# Fitting a nanobody to a DUF3168 protein

A surface that mixes acidic and basic side chains with asparagine amides and small hydrophobic patches poses an awkward problem. A binder has to cover the greasy parts and replace the water around polar groups, while any charge it brings may attract one neighbor and repel the next. The target here, a DUF3168 domain-containing protein from Actinomycetota, offered such a surface across its helices and loops.

All structures and binding outcomes described here were computed, with none measured in the lab.

Target sequence: MPRPSVMAEVIAYLKNNMDVRVASEVPASRPAQMVTVERTGGTGSALLDEPRVDVDTWANSDAEALSLSDEVTELMYRLPDASDTVSEVTRTSQYRSDVDGSHRWTATFNITRNV

Starting nanobody: QVQLVESGGGLVQAGGSLRLSCAASGRSFDIYAMGWFRQAPGKEREFVAAITGRKGKTYYADSVKGRFTISRDNAKNTVYLQMNSLKPEDTAVYYCAAPKGFIDVDAEESYGYWGQGTQVTVSS

Co-folded model of the target and the binder:
Amino acid sequence: MPRPSVMAEVIAYLKNNMDVRVASEVPASRPAQMVTVERTGGTGSALLDEPRVDVDTWANSDAEALSLSDEVTELMYRLPDASDTVSEVTRTSQYRSDVDGSHRWTATFNITRNV
Amino acid sequence: QVQLVESGGGLVQAGGSLRLSCAASGRSFDIYAMGWFRQAPGKEREFVAAITGRKGKTYYADSVKGRFTISRDNAKNTVYLQMNSLKPEDTAVYYCAAPKGFIDVDAEESYGYWGQGTQVTVSS
Repeated sequence: MPRPSVMAEVIAYLKNNMDVRVASEVPASRPAQMVTVERTGGTGSALLDEPRVDVDTWANSDAEALSLSDEVTELMYRLPDASDTVSEVTRTSQYRSDVDGSHRWTATFNITRNV
Repeated sequence: QVQLVESGGGLVQAGGSLRLSCAASGRSFDIYAMGWFRQAPGKEREFVAAITGRKGKTYYADSVKGRFTISRDNAKNTVYLQMNSLKPEDTAVYYCAAPKGFIDVDAEESYGYWGQGTQVTVSS
């Protein structure tokens, strides 16, 4: 049976709890603050999925991007409370990841899900 | 798990008002999106209104915009649907719903927890 996308679940959860745009891709005209979500790896079986997800935060300053990343982290730790399938979320790294003059921070999460 | 109990339904004359309540159990109510759906006899269940978690953004079906208001009281773990200017076509069983993580706020399949429903009947 097909499993729900972890990216779709994370995007919807963050959209419901943050006042900034959350998406899987950065639009050509980026808003001042934004969050993007990318699955970057993980392991799985028929009964258990352990994806790795990067959550990038974008802003017009480094301090704003980091602050947004900290907000993402707080919300991600509460994701198991809002989900029947996610049982654990662990942040494995958080680092500055500017690209092409844009201020960006990346937080990486390991997520444990029952499928 | 989340349990949802609706109340406030009943019989009302056209033009009247009712307020539905949905009491939710469980921790972290403040981060749950919540929705109301309705099902008239012989019809598919349809989206009525939704409210997001912490930011409280609201969404409405076109058929109820301007007449219905969804709100939440996180201290009481309760979502409300204030229904004004009721019409006979609003007659339905109204269901409160909460998601199981993934959510498209107006899509029934995004919702994994449902109450038993409360009947609203609007007479001419």

Residues are numbered sequentially along each chain, without an antibody numbering scheme. A script chose the edits, which fell in the nanobody's binding loops (CDR1, CDR2 and CDR3), and each mutant was built from and compared with the running best.

## Pro99 to Gly and Lys100 to Pro

Changing Pro99 to Gly and Lys100 to Pro made predicted affinity far higher. The starting nanobody had no reliable binding pose, but now Pro100 in CDR3 nestled against target Glu9, Tyr13, Leu79, Ala82 and Ser83, while Gly99 grazed target Ala82. A compact ring plausibly suited this partly hydrophobic patch better than a long, charged lysine, although either edit could have driven the gain. Both were carried forward.

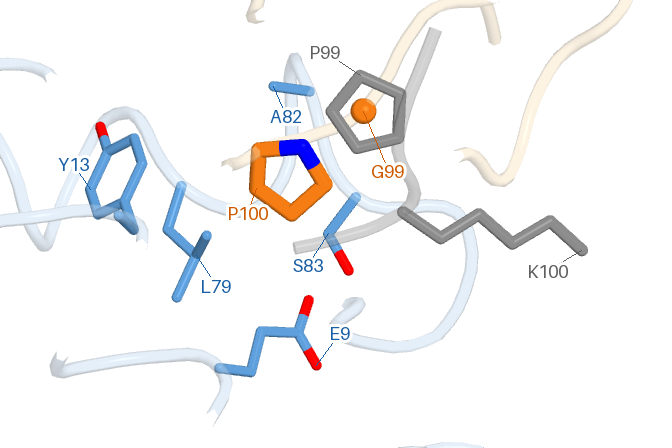
Pro99 to Gly and Lys100 to Pro near target Glu9, Tyr13, Leu79, Ala82 and Ser83, with old side chains gray, new ones orange and target residues blue. The close-ups each come from a single predicted structure, whose polar contacts are dashed; the text goes by what most predictions agree on, which may be fewer bonds.

## Thr52 to Ser and Lys57 to Asn

Thr52 to Ser with Lys57 to Asn, both in CDR2, had a strongly negative predicted effect. Position 52 loosened its contact with target Asn16, and position 57 had no steady partner before or after. Elsewhere, contacts with target Ala8, Arg78 and Ser83 were lost. Neither edit could be singled out, and the pair was dropped.

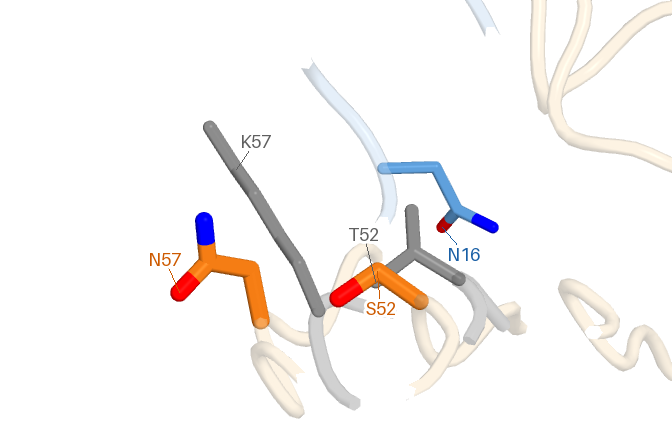
Thr52 to Ser and Lys57 to Asn, shown with target Asn16.

## Tyr32 to Lys

With Tyr32 changed to Lys, predicted affinity was far lower. This CDR1 tyrosine had rested against target Ala82, and the mutant could not be placed reliably. A charged amine was probably a poor substitute for an aromatic ring beside alanine's methyl group.

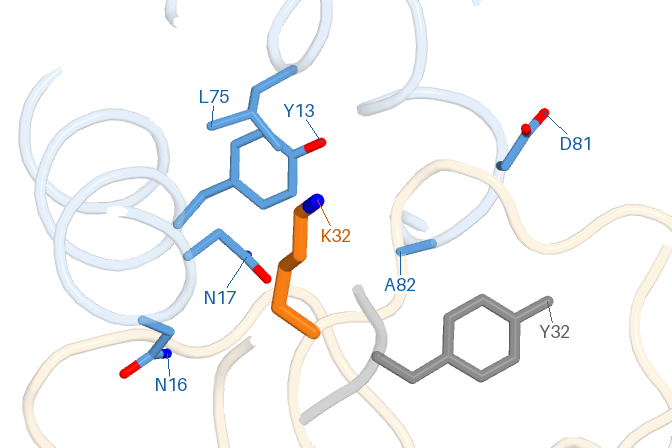
Tyr32 to Lys, superimposed near target Tyr13, Asp81 and Ala82.

## Ser28 to Met and Arg54 to Tyr

For Ser28 to Met plus Arg54 to Tyr, the predicted effect was large and negative. Ser28 in CDR1 had hydrogen-bonded to target Arg78 and Asp81. Arg54 in CDR2 had formed a salt bridge with target Glu74 and contacted target Asn17 and Leu75. Removing the small hydroxyl, the positive charge or both may explain why no dependable pose remained.

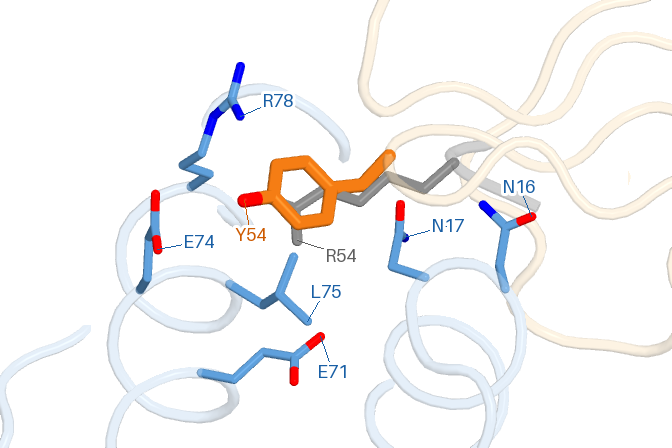
Arg54 to Tyr among target Asn17, Glu74, Leu75 and Arg78.

## Gly112 to His

Gly112 to His gave higher predicted affinity and joined the running best. Both residues only brushed target Asp84, so direct contact at this CDR3 position did not explain the gain. Farther away, binder Gly53 gained a backbone-to-backbone hydrogen bond with target Asn16, and binder Ile103 traded target Pro4 for Ala12, suggesting a shift in seating.

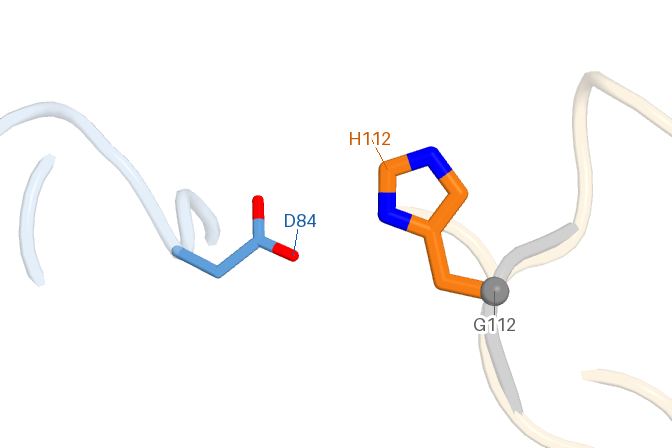
Gly112 to His, superimposed beside target Asp84.

## Ala33 to Arg

Changing Ala33 to Arg sent predicted affinity much lower. The CDR1 alanine had sat just within reach of target Asn16, and with arginine there was no convincing pose. There may have been too little room for a long, charged side chain.

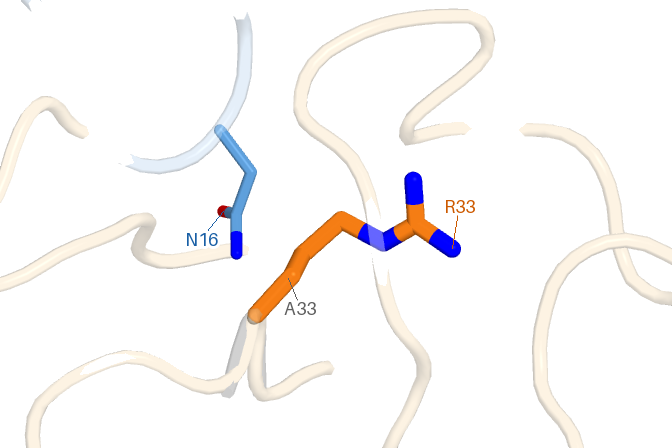
Ala33 to Arg, superimposed beside target Asn16.

## Gly101 to Asn and His112 to Lys

Together, Gly101 to Asn and His112 to Lys had a sharply negative predicted effect. In CDR3, Gly101 had skimmed target Ala12, Tyr13 and Asn16, and His112 had lightly touched target Asp84. The mutant's placement became uncertain. A side chain at 101 might have crowded the target helix, but the lysine could also have been responsible.

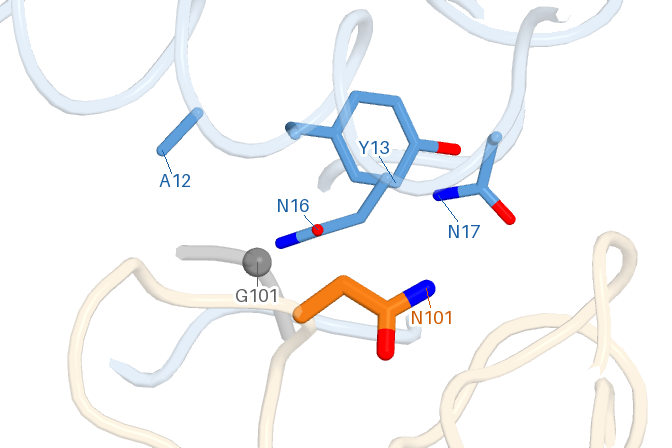
Gly101 to Asn near target Ala12, Tyr13, Asn16 and Asn17.

## Ile31 to Leu and Gly99 to Leu

The mutant combining Ile31 to Leu and Gly99 to Leu had far lower predicted affinity and no trustworthy pose. Ile31 in CDR1 had lain against target Tyr13, Asn17, Arg78 and Ala82, with its backbone hydrogen-bonded to target Asn16 and Asn17. Gly99 had only grazed target Asn16. Altered branching at 31 or added bulk at 99 could have spoiled the fit.

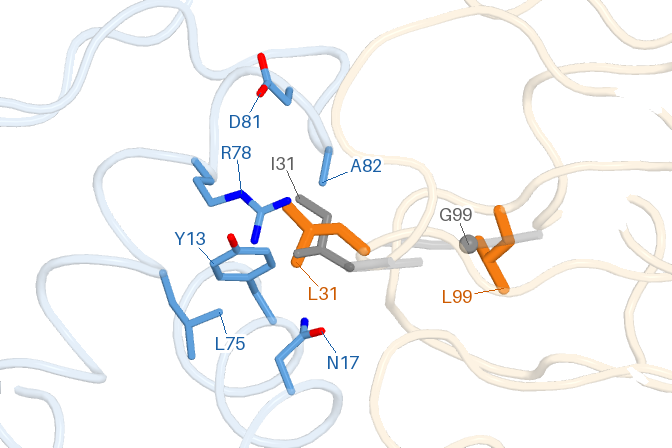
Ile31 to Leu and Gly99 to Leu with target Tyr13, Asn17, Arg78 and Ala82.

## Ile31 to Ser

On its own, Ile31 to Ser had a strongly negative predicted effect. No reliable pose survived this single edit, which pointed to the isoleucine side chain itself. Serine was probably too small and polar to fill the space between target Tyr13, Arg78 and Ala82.

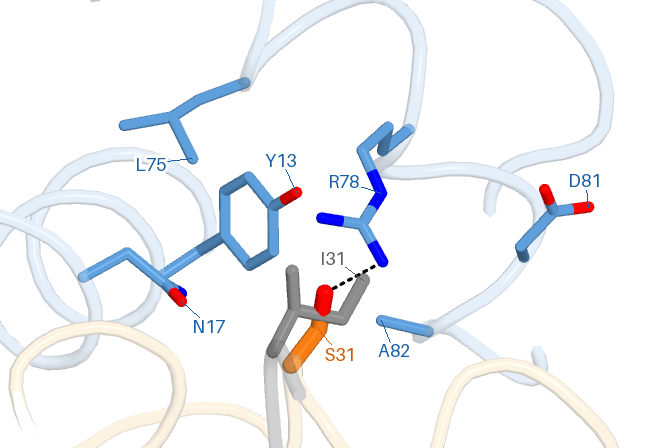
Ile31 to Ser among target Tyr13, Asn17, Arg78 and Ala82.

## Thr52 to Ser and Ile103 to Leu

Pairing Thr52 to Ser with Ile103 to Leu had a positive predicted effect, and both entered the running best. Ser52 kept the contact with target Asn16. In CDR3, Leu103 still leaned on target Ala12 but lost a backbone hydrogen bond to target Lys15, while binder Glu109 gained contact with target Pro4.

A subtle repacking may have helped, though neither edit was isolated. Serine was evidently acceptable at 52, so the earlier loss probably involved Lys57 to Asn or the different sequence background.

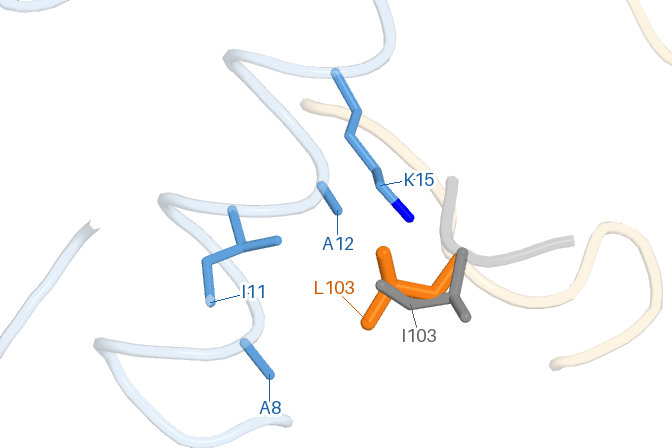
Ile103 to Leu beside target Ala8, Ile11, Ala12 and Lys15.

## Ser52 to Thr and Pro100 to Lys

Returning Ser52 to Thr and Pro100 to Lys left predicted affinity far lower. Ser52 had touched target Asn16, and Pro100 had fitted against target Glu9, Tyr13, Ala82 and Ser83, but this mutant found no clear pose. Since earlier designs had docked with Thr52, losing proline seemed the likelier cause.

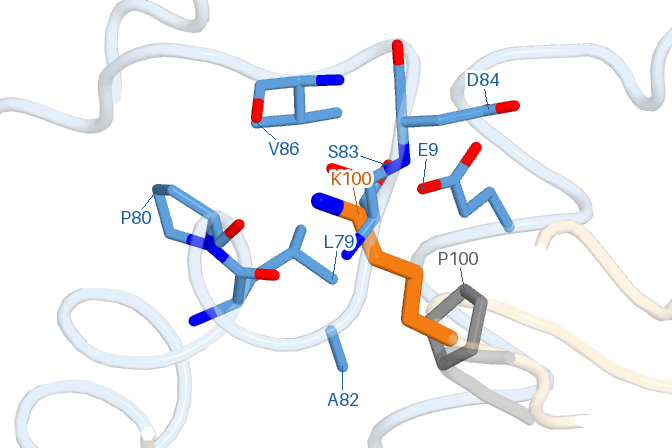
Pro100 to Lys, superimposed near target Glu9, Leu79, Ala82 and Ser83.

## Asp30 to Ser and Pro100 to Lys

When Asp30 to Ser accompanied Pro100 to Lys, the predicted effect was strongly negative. Besides removing the proline ring, this pair took away the CDR1 carboxylate that had formed a salt bridge with target Arg78. Both losses could have mattered, and like every design carrying Lys100, this one lacked a reliable pose.

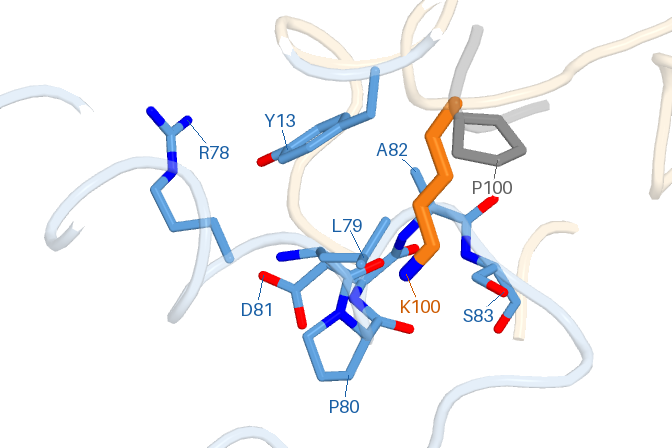
Pro100 to Lys, superimposed near target Tyr13, Arg78, Ala82 and Ser83.

## Ser28 to Arg

Ser28 to Arg lowered predicted affinity. Serine's hydrogen bonds to target Arg78 and Asp81 disappeared, and the new arginine lay against target Arg78, bringing two positive charges together. Binder Tyr32 gained a hydrogen bond to the backbone of target Asp81, apparently too little to compensate.

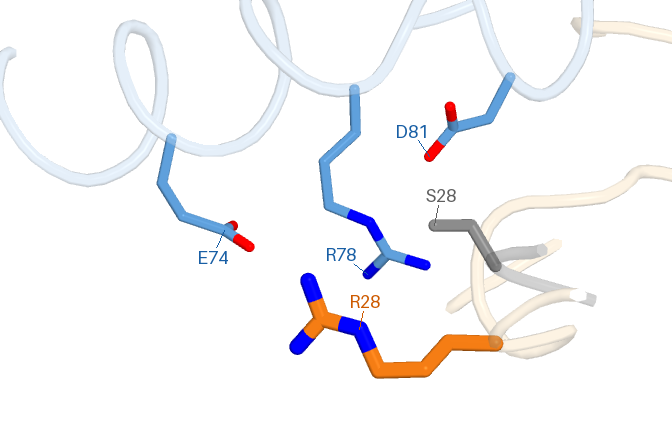
Ser28 to Arg near target Glu74, Arg78 and Asp81.

## Asp30 to Ser and Phe102 to Ser

After changing Asp30 to Ser and Phe102 to Ser, predicted affinity was much lower and the pose unresolved. Phe102 in CDR3 had pressed against target Asn16 and hydrogen-bonded to it through the backbone. Serine could in principle keep that bond, but the ring may have helped position the loop. Losing Asp30's salt bridge to target Arg78 was another plausible cause.

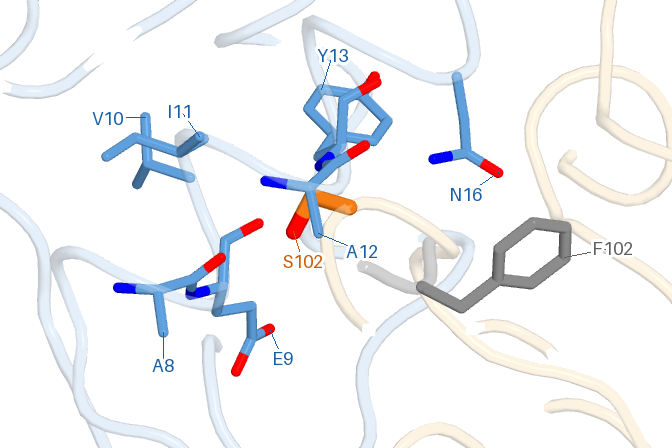
Phe102 to Ser, superimposed near target Ala12, Tyr13 and Asn16.

## Ser28 to Asp and Lys55 to Tyr

The predicted effect of Ser28 to Asp with Lys55 to Tyr was negative. Asp28 formed a salt bridge with target Arg78 but also sat near the like charge of target Asp81. In CDR2, Tyr55 spread across target Asn17, Met18 and Asp19, while the backbone hydrogen bond from Lys55 to target Asn16 vanished. Either trade may have cost more than it returned.

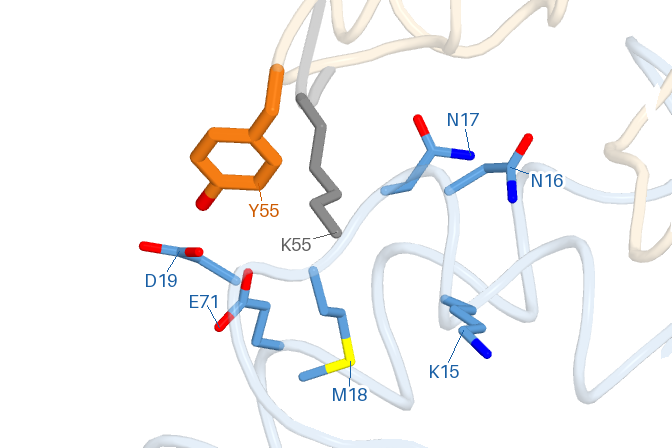
Lys55 to Tyr alongside target Asn16, Asn17, Met18 and Asp19.

## Asp30 to Leu

Asp30 to Leu made predicted affinity far lower. The salt bridge with target Arg78 was gone, and leucine found no lasting partner. Binder Ser28 also lost its hydrogen bond to that arginine, and binder Arg27 and Phe102 lost packing against target Asp81 and Asn16, respectively. The aspartate therefore seemed to steady a wider network.

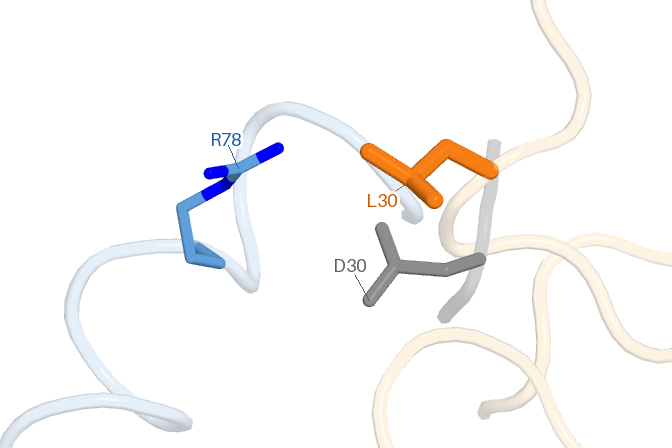
Asp30 to Leu beside target Arg78.

## Ile31 to Val and Gly101 to Tyr

Combining Ile31 to Val and Gly101 to Tyr had a large negative predicted effect. The shorter Val31 still touched target Tyr13 and Asn17, but lost the contact with target Arg78 and the backbone hydrogen bond to Asn17. Tyr101 lay across target Glu9, Ala12 and Tyr13 and hydrogen-bonded to that glutamate.

Meanwhile, binder Pro100 lost target Glu9, binder Glu109 lost target Pro4, and binder Phe102 lost its backbone bond to target Asn16. The tyrosine may have displaced its CDR3 neighbors, though its effect could not be separated from valine's.

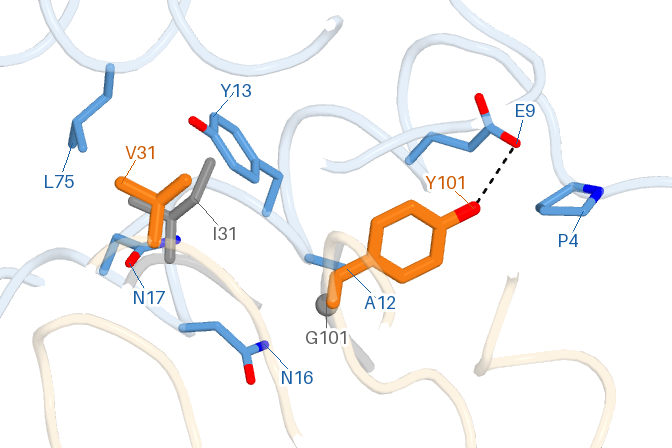
Ile31 to Val and Gly101 to Tyr with target Glu9, Ala12, Tyr13, Asn16 and Asn17.

## The final design

The overall best carried Thr52 to Ser, Pro99 to Gly, Lys100 to Pro, Ile103 to Leu and Gly112 to His. Its predicted affinity was far higher than the starting nanobody's, and its interface was modelled with confidence.

Final sequence: QVQLVESGGGLVQAGGSLRLSCAASGRSFDIYAMGWFRQAPGKEREFVAAISGRKGKTYYADSVKGRFTISRDNAKNTVYLQMNSLKPEDTAVYYCAAGPGFLDVDAEESYHYWGQGTQVTVSS

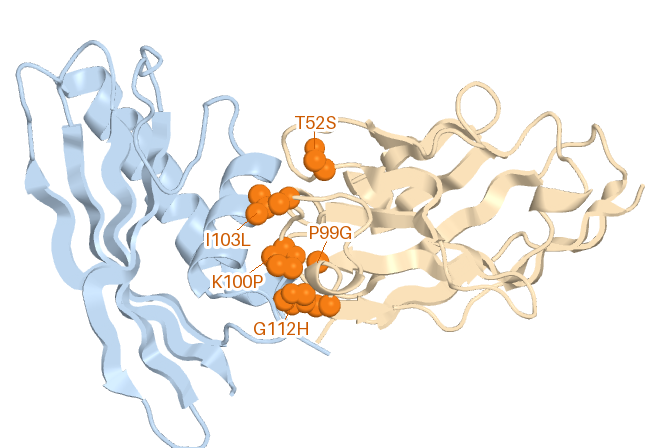
The whole final complex, with the target pale blue, the binder pale orange and side chains that differ from the start as orange spheres.

## What this target wants from a binder

In CDR1, the predictions favored a polar network around target Arg78 and Asp81: an acid at binder position 30 and a small, neutral hydroxyl at 28, with binder Arg27 adding a salt bridge to target Asp81. Beside these, they favored hydrophobic isoleucine at 31 and an aromatic ring at 32.

CDR2 held target Asn16 and Asn17 largely through the backbone of binder residues 53 to 55, with a small side chain at 52 and binder Arg54 paired with target Glu74.

In CDR3, the favored combination was Gly99, Pro100, Gly101, Phe102 and Leu103, with the proline against target Tyr13 and Ala82, although these positions were only tested in paired edits. Histidine was preferred to glycine at 112. In the final model it hydrogen-bonded to target Asp84 and, with binder Tyr113, rested against target Ser83 and Asp84.

The predictions disfavored long, positive side chains at binder positions 28, 32, 33 and probably 100, a small polar residue at 31, and loss of the acid at 30. More tentatively, they argued against adding bulk at 99 or 101, or gaining side-chain contacts at the expense of backbone hydrogen bonds to target Asn16 and Asn17.